# Side-chain preferences of a minibinder against an Aliamphritea hemerythrin family protein

The target is a hemerythrin family protein from Aliamphritea.

Target sequence: MEKTSDLIWQDTQHQELFRLIDKIKEDGVEADIFVRLYDYAEHHFSLEEAYMRESGYPDIESHIAAHNKFRQELTNMVTQHHDYDEVLRESLATFLSEWLKRHIWGVDKQFEAYILSSDIK

Starting binder sequence: MKEEIKEELEELLEEVKETDNPTHYGLLALVFAHAVKGAFKAMGKEGSEDVKLTERMIHRFKMVLIEKGLTDEERKQALIKAIEESIKDIEKAM

Folding the sequences together gives this model.
């Protein structure tokens, strides 16, 4: 997948998230792949939030709000279905992929720019 | 907010008792628990007992989903127990 950030840890985690999202669609996947994906997403969010606090990122509250909106939208998606089947797995993968793209090229890019400008100074 | 969380869990519990799809309801329970944790964190409660309570819920629901070798009925009963324990935790915190 194309590079998503000049922050190596952030790009690495974005790549892994997309890999796990793709695996959700595969036949015979048990719910444990979703648990792995969500655990990884939460670790990713926690690392971003921690780095924002350590660096004094002024827009951290907006970024935390984006992470919470993800949780709410995911809950709504799951609520609209009745079974953990191929239809739900495809819906989850589509939602997660589109959400992650918006997040990467939006608020994550803003944080990346802040860090890179701070490191230059 | 704890009363609302308890009410949502009680509603979920009643639906789980009647479902043929315990894995789906386990998924719903898990995403609900994460959303509650996120809400507490947005209120500035990182590290609080409220957040620790949600972490226990998340752990319980994850274990229901990843446990191998369960029949659908066994998974359903495990989810019921996890929800009941979570309600009990909330009641103790109220």
């Amino acid at each position: 997948m194309e590079k998503t950030s000049d922050l190596i840890w952030q790009d690495t985690q974005h790549q892994e998230l997309f890999r796990l999202i793709d695996k959700i669609k595969e036949d015979g996947v048990e719910a444990d792949i979703f648990v792995r994906l969500y655990d990884y997403a939460e670790h990713h969010f926690s690392l971003e939030e921690a780095y924002m606090r350590e660096s004094g990122y002024p827009d951290i509250e907006s970024h935390i709000a984006a992470h919470n909106k993800f949780r709410q939208e995911l809950t709504n998606m799951v609520t609209q279905h009745h079974d953990y089947d191929e239809v739900l797995r495809e819906s989850l993968a589509t939602f997660l992929s589109e959400w992650l793209k918006r997040h990467i090229w939006g608020v994550d890019k803003q944080f990346e720019a802040y860090i890179l400008s701070s490191d230059i100074k | 907010m704890k009363e609302e969380i308890k009410e949502e869990l009680e509603e979920l519990l009643e639906e789980v008792k009647e479902t043929d799809n315990p894995t789906h309801y386990g998924l719903l329970a898990l995403v609900f628990a994460h959303a509650v944790k996120g809400a507490f964190k947005a209120m500035g409660k990182e590290g609080s007992e409220d957040v620790k309570l949600t972490e226990r819920m998340i752990h319980r629901f994850k274990m229901v989903l990843i446990e191998k070798g369960l029949t659908d009925e066994e998974r359903k009963q495990a989810l019921i127990k996890a929800i009941e324990e979570s309600i009990k935790d909330i009641e103790k915190a109220m």

All structures and binding effects described here are computed predictions, not experimental measurements.

## Helix 3 and the neighboring helix 2

The first step puts methionine in place of binder Lys62, which lies against target Val35 and forms a salt bridge with target Asp39. The calculation disfavors it, so the starting design remains the template, the best design so far. Methionine reaches the same residues but carries no charge, which suggests that the salt bridge matters.

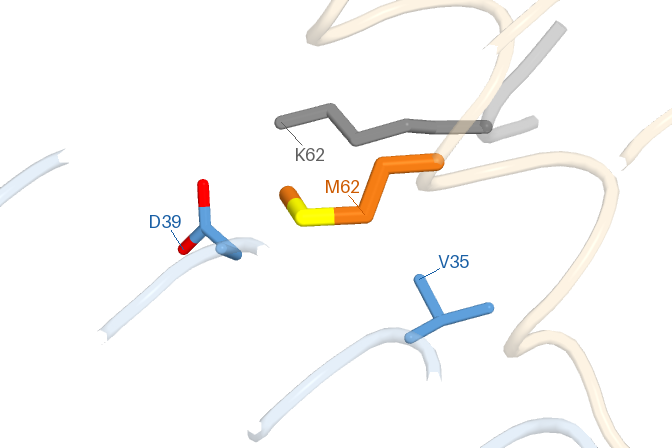
Methionine (orange) in place of Lys62 (gray), with target Val35 and Asp39 (blue). Here and below, any dashes link polar atoms that lie close in one sampled model; the text counts only contacts that most of the models share.

Next comes serine in place of binder Ala33, a helix 2 residue with no lasting target contact. This substitution is favored and enters the template. Serine makes no stable contact either, so the gain has no direct explanation, although binder His24 now meets target Tyr84 and binder Ala35 meets target Arg71.

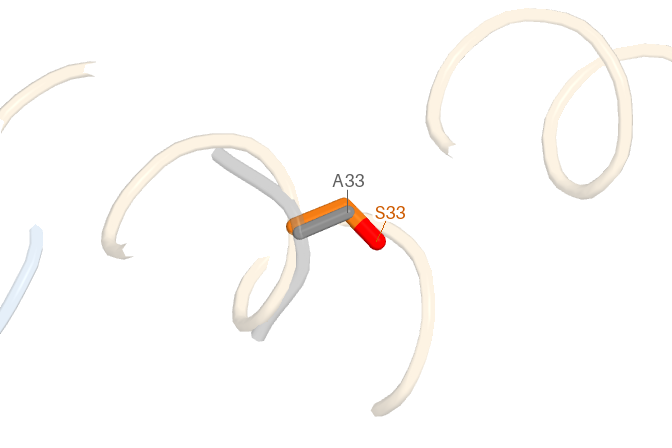
Serine in place of Ala33, with no target residue near enough to draw.

## Helix 2 and its preceding loop

Tyrosine in place of binder Leu27 is paired with alanine in place of Leu28. Leu27 rests against target Phe34, Val78 and Tyr84, and Leu28 against target Val78 and Thr79. The calculation strongly disfavors the pair, and both leucines stay. The variant cannot be placed reliably on the target. Tyrosine may crowd a hydrophobic site, or alanine may leave a gap.

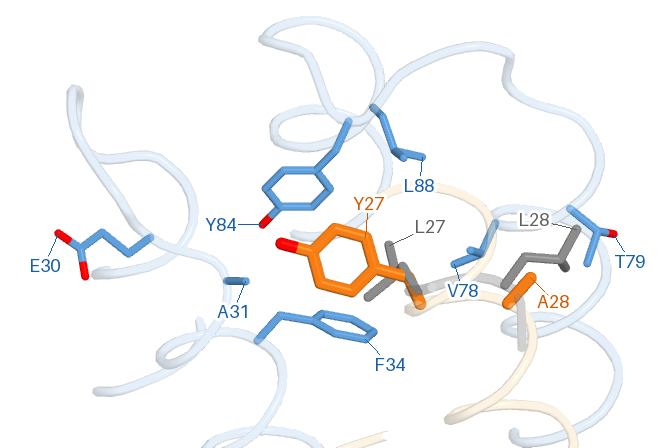
Tyrosine in place of Leu27 and alanine in place of Leu28, with target residues including Phe34, Val78, Thr79 and Tyr84.

The next step combines serine in place of binder Asn21 with tyrosine in place of His24. Asn21, in the loop, hydrogen-bonds to target Asp83. His24 touches target Val78 and His81 through Tyr84, and hydrogen-bonds to the His81 backbone. Favored by the calculation, both substitutions are carried forward. Serine preserves the Asp83 bond, while tyrosine keeps the histidine's contacts, reaches target Leu88 and also bonds to the Val78 backbone. The longer side chain may fit this site better, though its contribution is not isolated.

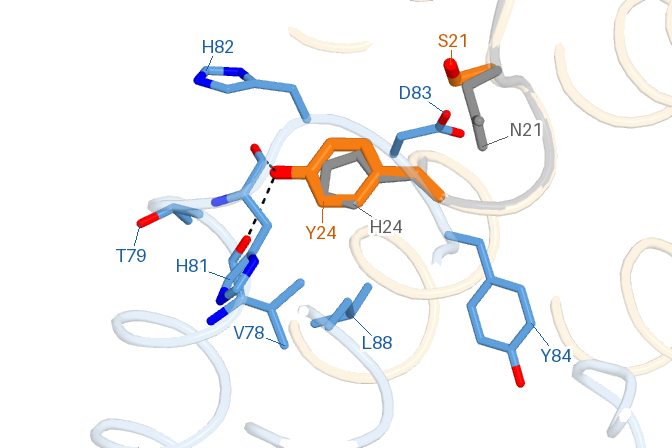
Serine in place of Asn21 and tyrosine in place of His24, with target residues including Val78, His81, Asp83 and Leu88.

Farther along helix 2, valine is tried in place of binder Gly38, whose backbone hydrogen-bonds to target Asn68. It is heavily disfavored, and glycine remains. Valine presses against target Asn68 and Arg71, but the backbone bond disappears, as does that from binder Val31 to target Thr75. A branched side chain probably prevents the helix from approaching closely.

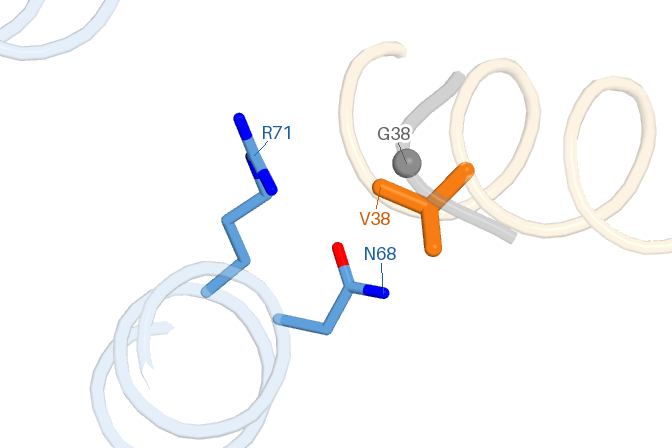
Valine in place of Gly38, with target Asn68 and Arg71.

## The periphery and the end of helix 3

Glutamine in place of binder Glu46 neutralizes a loop residue that has no persistent target contact. The calculation is essentially indifferent, and the template is unchanged. Glutamine only grazes target Arg53, presumably too lightly to matter.

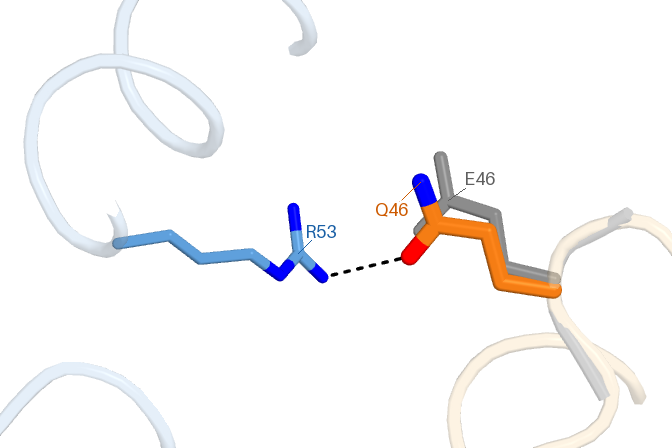
Glutamine in place of Glu46, with target Arg53.

Glutamate in place of binder Met43 adds a charge at a helix 2 position that does not engage the target. The result is neutral, so methionine stays. Glutamate finds no target partner either, which likely explains the tie.

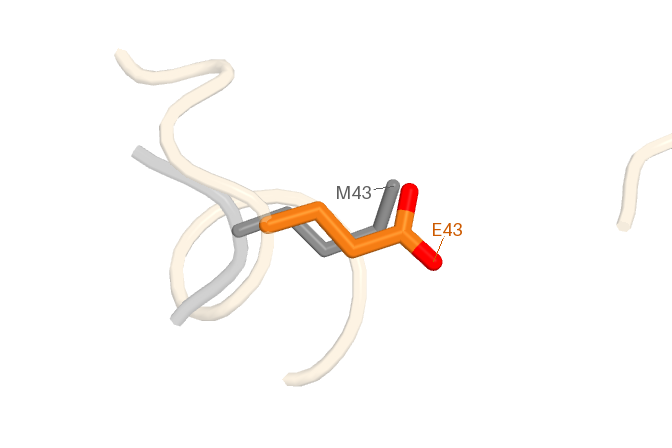
Glutamate in place of Met43, with no target residue near enough to draw.

Histidine then goes in place of binder Lys68, a loop residue salt-bridged to target Glu30 and Asp32. Neither favored nor disfavored, it is not retained. Histidine merely brushes Asp32, suggesting that these bridges contribute little, as is common for ion pairs exposed to water.

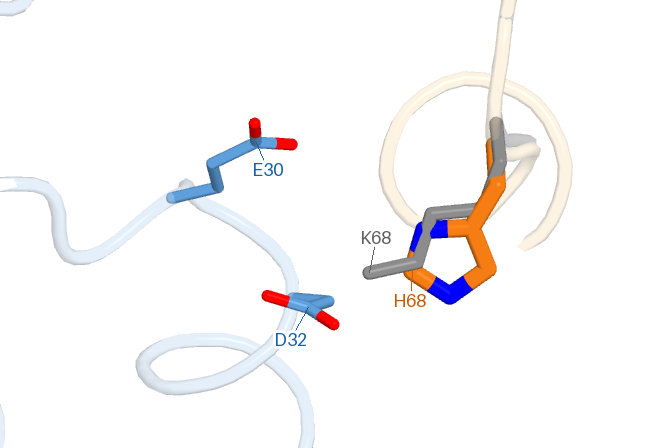
Histidine in place of Lys68, with target Glu30 and Asp32.

Valine in place of binder Ile66 shortens a helix 3 side chain lying against target Asp32 and Val35. The calculation finds little difference, and isoleucine is kept. Valine touches the same residues, so the extra carbon appears dispensable.

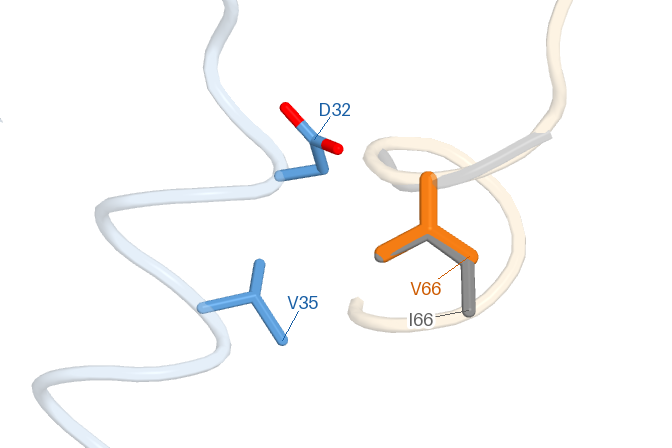
Valine in place of Ile66, with target Asp32 and Val35.

## The middle of helix 2 and its surroundings

Histidine in place of binder Ser21 accompanies lysine in place of Ala35. The serine hydrogen-bonds to target Asp83, and the alanine touches target Arg71. This combination is strongly disfavored and is dropped. No dependable binding arrangement is predicted. Lysine may repel or crowd Arg71, but histidine could also disturb the loop.

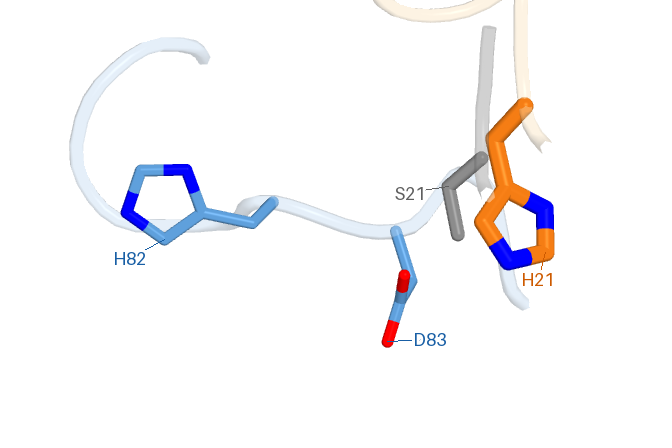
Histidine in place of Ser21, with target His82 and Asp83.

Another step places threonine in place of binder Val31 and isoleucine in place of binder Ala78. Val31 contacts target Phe34, Tyr38, Leu74 and Thr75, with a backbone hydrogen bond to Thr75, whereas Ala78, in helix 4, has no regular target contact. The calculation favors the pair, and both join the template. Threonine gives up Tyr38 but keeps the other contacts and adds a side-chain hydrogen bond to Thr75, while binder Leu30 gains target Phe34. A hydroxyl on a valine-sized side chain plausibly suits this partly polar site. Binder Ile78 stays off the interface but could contribute through the fold.

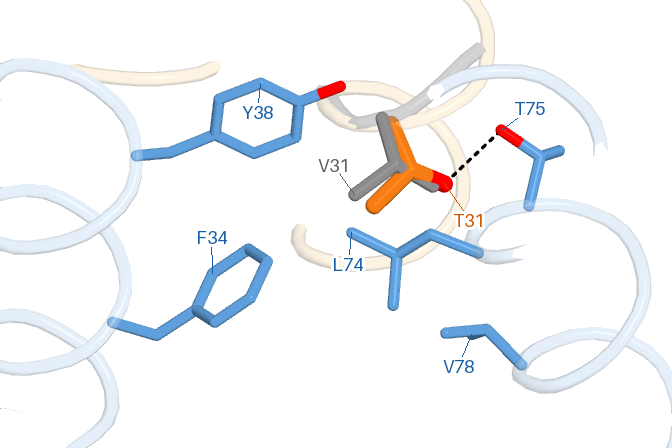
Threonine in place of Val31, with target Phe34, Tyr38, Leu74, Thr75 and Val78.

Valine in place of binder Leu30, which touches target Phe34, comes with phenylalanine in place of binder Leu65, which meets target Ala31 and Val35 from helix 3. Together they are disfavored, and the template stands. Val30 only skims target Val35 and Tyr38. Phe65 adds target Asp32, but binder Ile66 loses its contacts and binder Thr31 its side-chain hydrogen bond. Either change in size might unsettle the neighboring packing.

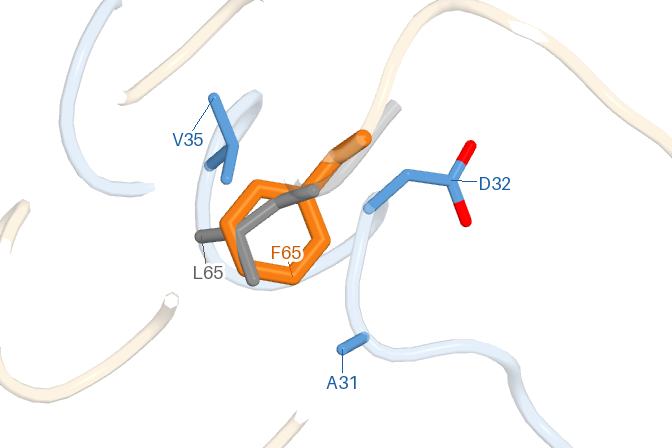
Phenylalanine in place of Leu65, with target Ala31, Asp32 and Val35.

Isoleucine in place of binder Thr31 alters the residue that contacts target Phe34 and Leu74 and bonds to Thr75. The calculation disfavors it by a wide margin, so threonine stays. Isoleucine additionally reaches target Tyr38 and Val78 but makes no hydrogen bond to Thr75. Binder Ala35 also loses target Arg71, and binder Gly38 its bond to target Asn68. Since valine is tolerated here without a hydroxyl, added bulk probably shifts the helix.

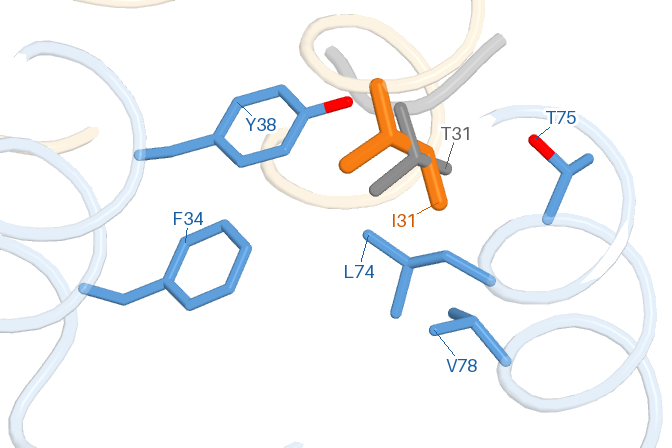
Isoleucine in place of Thr31, with target Phe34, Tyr38, Leu74, Thr75 and Val78.

## The edges of the interface

Leucine is tried in place of binder Ile66, beside target Asp32 and Val35. It comes out about level with the template and is not adopted. Leucine keeps the same partners, as valine does, so exact shape seems unimportant here.

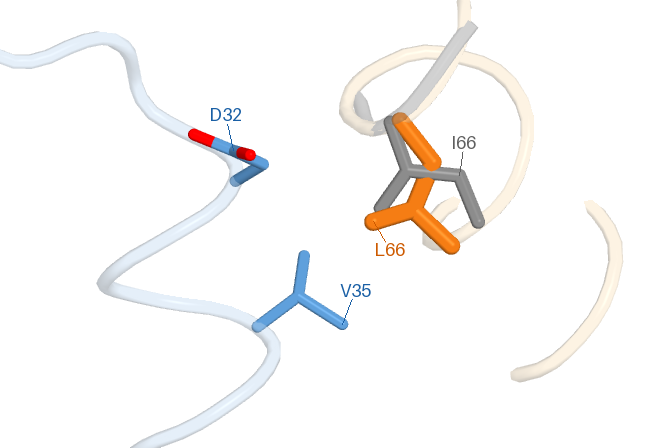
Leucine in place of Ile66, with target Asp32 and Val35.

Arginine in place of binder Lys68 preserves the charge that pairs with target Glu30 and Asp32. The calculation shows no clear preference, and lysine remains. Arginine touches both but bridges only to Asp32, while binder Arg75 pairs with Glu30, apparently an even exchange.

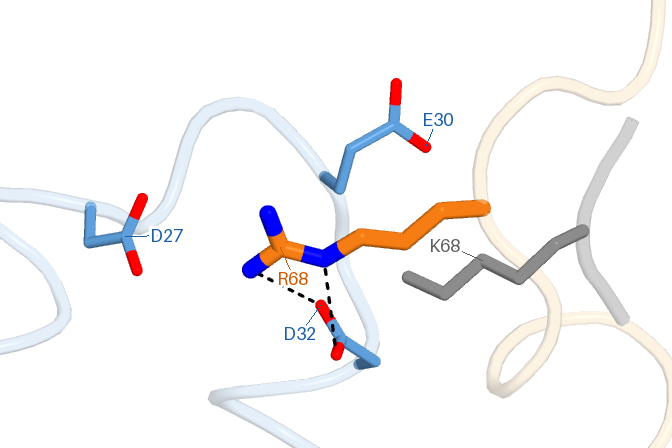
Arginine in place of Lys68, with target Asp27, Glu30 and Asp32.

Tyrosine in place of binder Ser21 is combined with tryptophan in place of Gly38. The old residues hydrogen-bond to target Asp83 and Asn68, respectively. The pair is sharply disfavored and is discarded. Tyrosine lies against target His82 and Asp83, while tryptophan bonds to target Glu42 and touches Phe45, Glu49 and Arg71. The original hydrogen bonds are lost, along with the side-chain bond of binder Thr31. Bulk at position 38 is a likely cause, given the valine result there, although tyrosine may share responsibility.

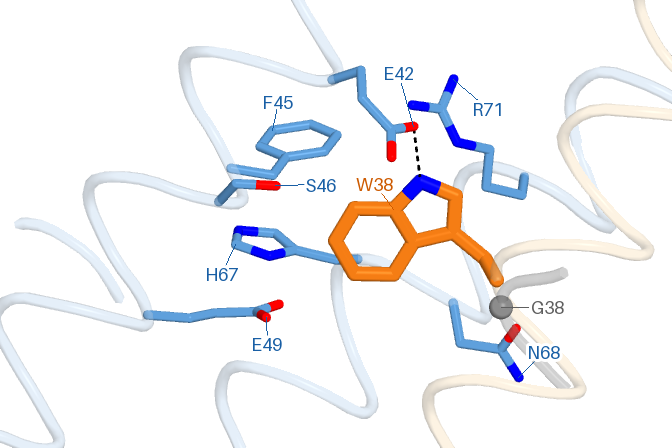
Tryptophan in place of Gly38, with target residues including Glu42, Phe45, Glu49, Asn68 and Arg71.

## The interface as a whole

The best design carries Ser21, Tyr24, Thr31, Ser33 and Ile78. The calculation strongly favors it over the starting binder and predicts its interface with confidence.

Final binder sequence: MKEEIKEELEELLEEVKETDSPTYYGLLALTFSHAVKGAFKAMGKEGSEDVKLTERMIHRFKMVLIEKGLTDEERKQILIKAIEESIKDIEKAM

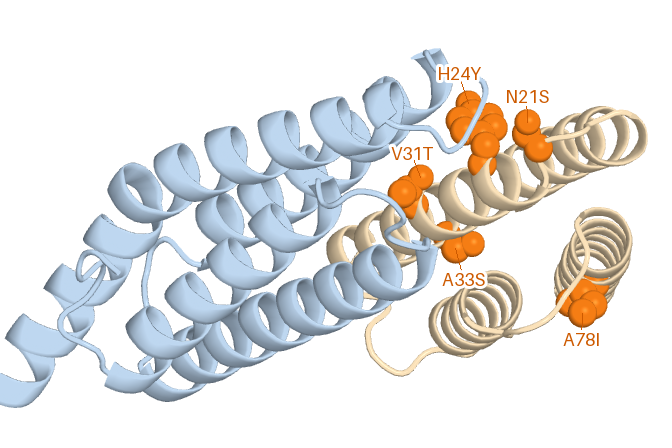
The final complex, with the target pale blue, the binder pale orange and side chains that differ from the start as orange spheres.

The predictions favor a binder whose helix 2 lies close against the target. Binder Leu27, Leu28 and Leu30 supply aliphatic cover for the patch formed by target Phe34, Val78 and Tyr84, while binder His34 rests on target Tyr38 and Glu42. Around this patch, the favored designs hydrogen-bond through a small polar residue at 21 to target Asp83, tyrosine at 24 to the target backbone, and threonine at 31 to target Thr75, although each arrives in a paired substitution. Glycine is preferred at binder position 38, and serine at 33 for reasons that remain unclear.

On helix 3, the predictions favor a positive charge at 62, opposite target Asp39, and retain leucine at 65. Position 66 accepts several aliphatic side chains, and loop position 68 tolerates histidine or arginine. The clearest things to avoid are added bulk at 31 or 38 and loss of the charge at 62. Paired substitutions also suggest caution with aromatic residues at 21, 27 or 65, shorter ones at 28 or 30, and lysine at 35. Extra contacts do not improve predicted binding here when they come at the cost of the hydrogen bonds along helix 2.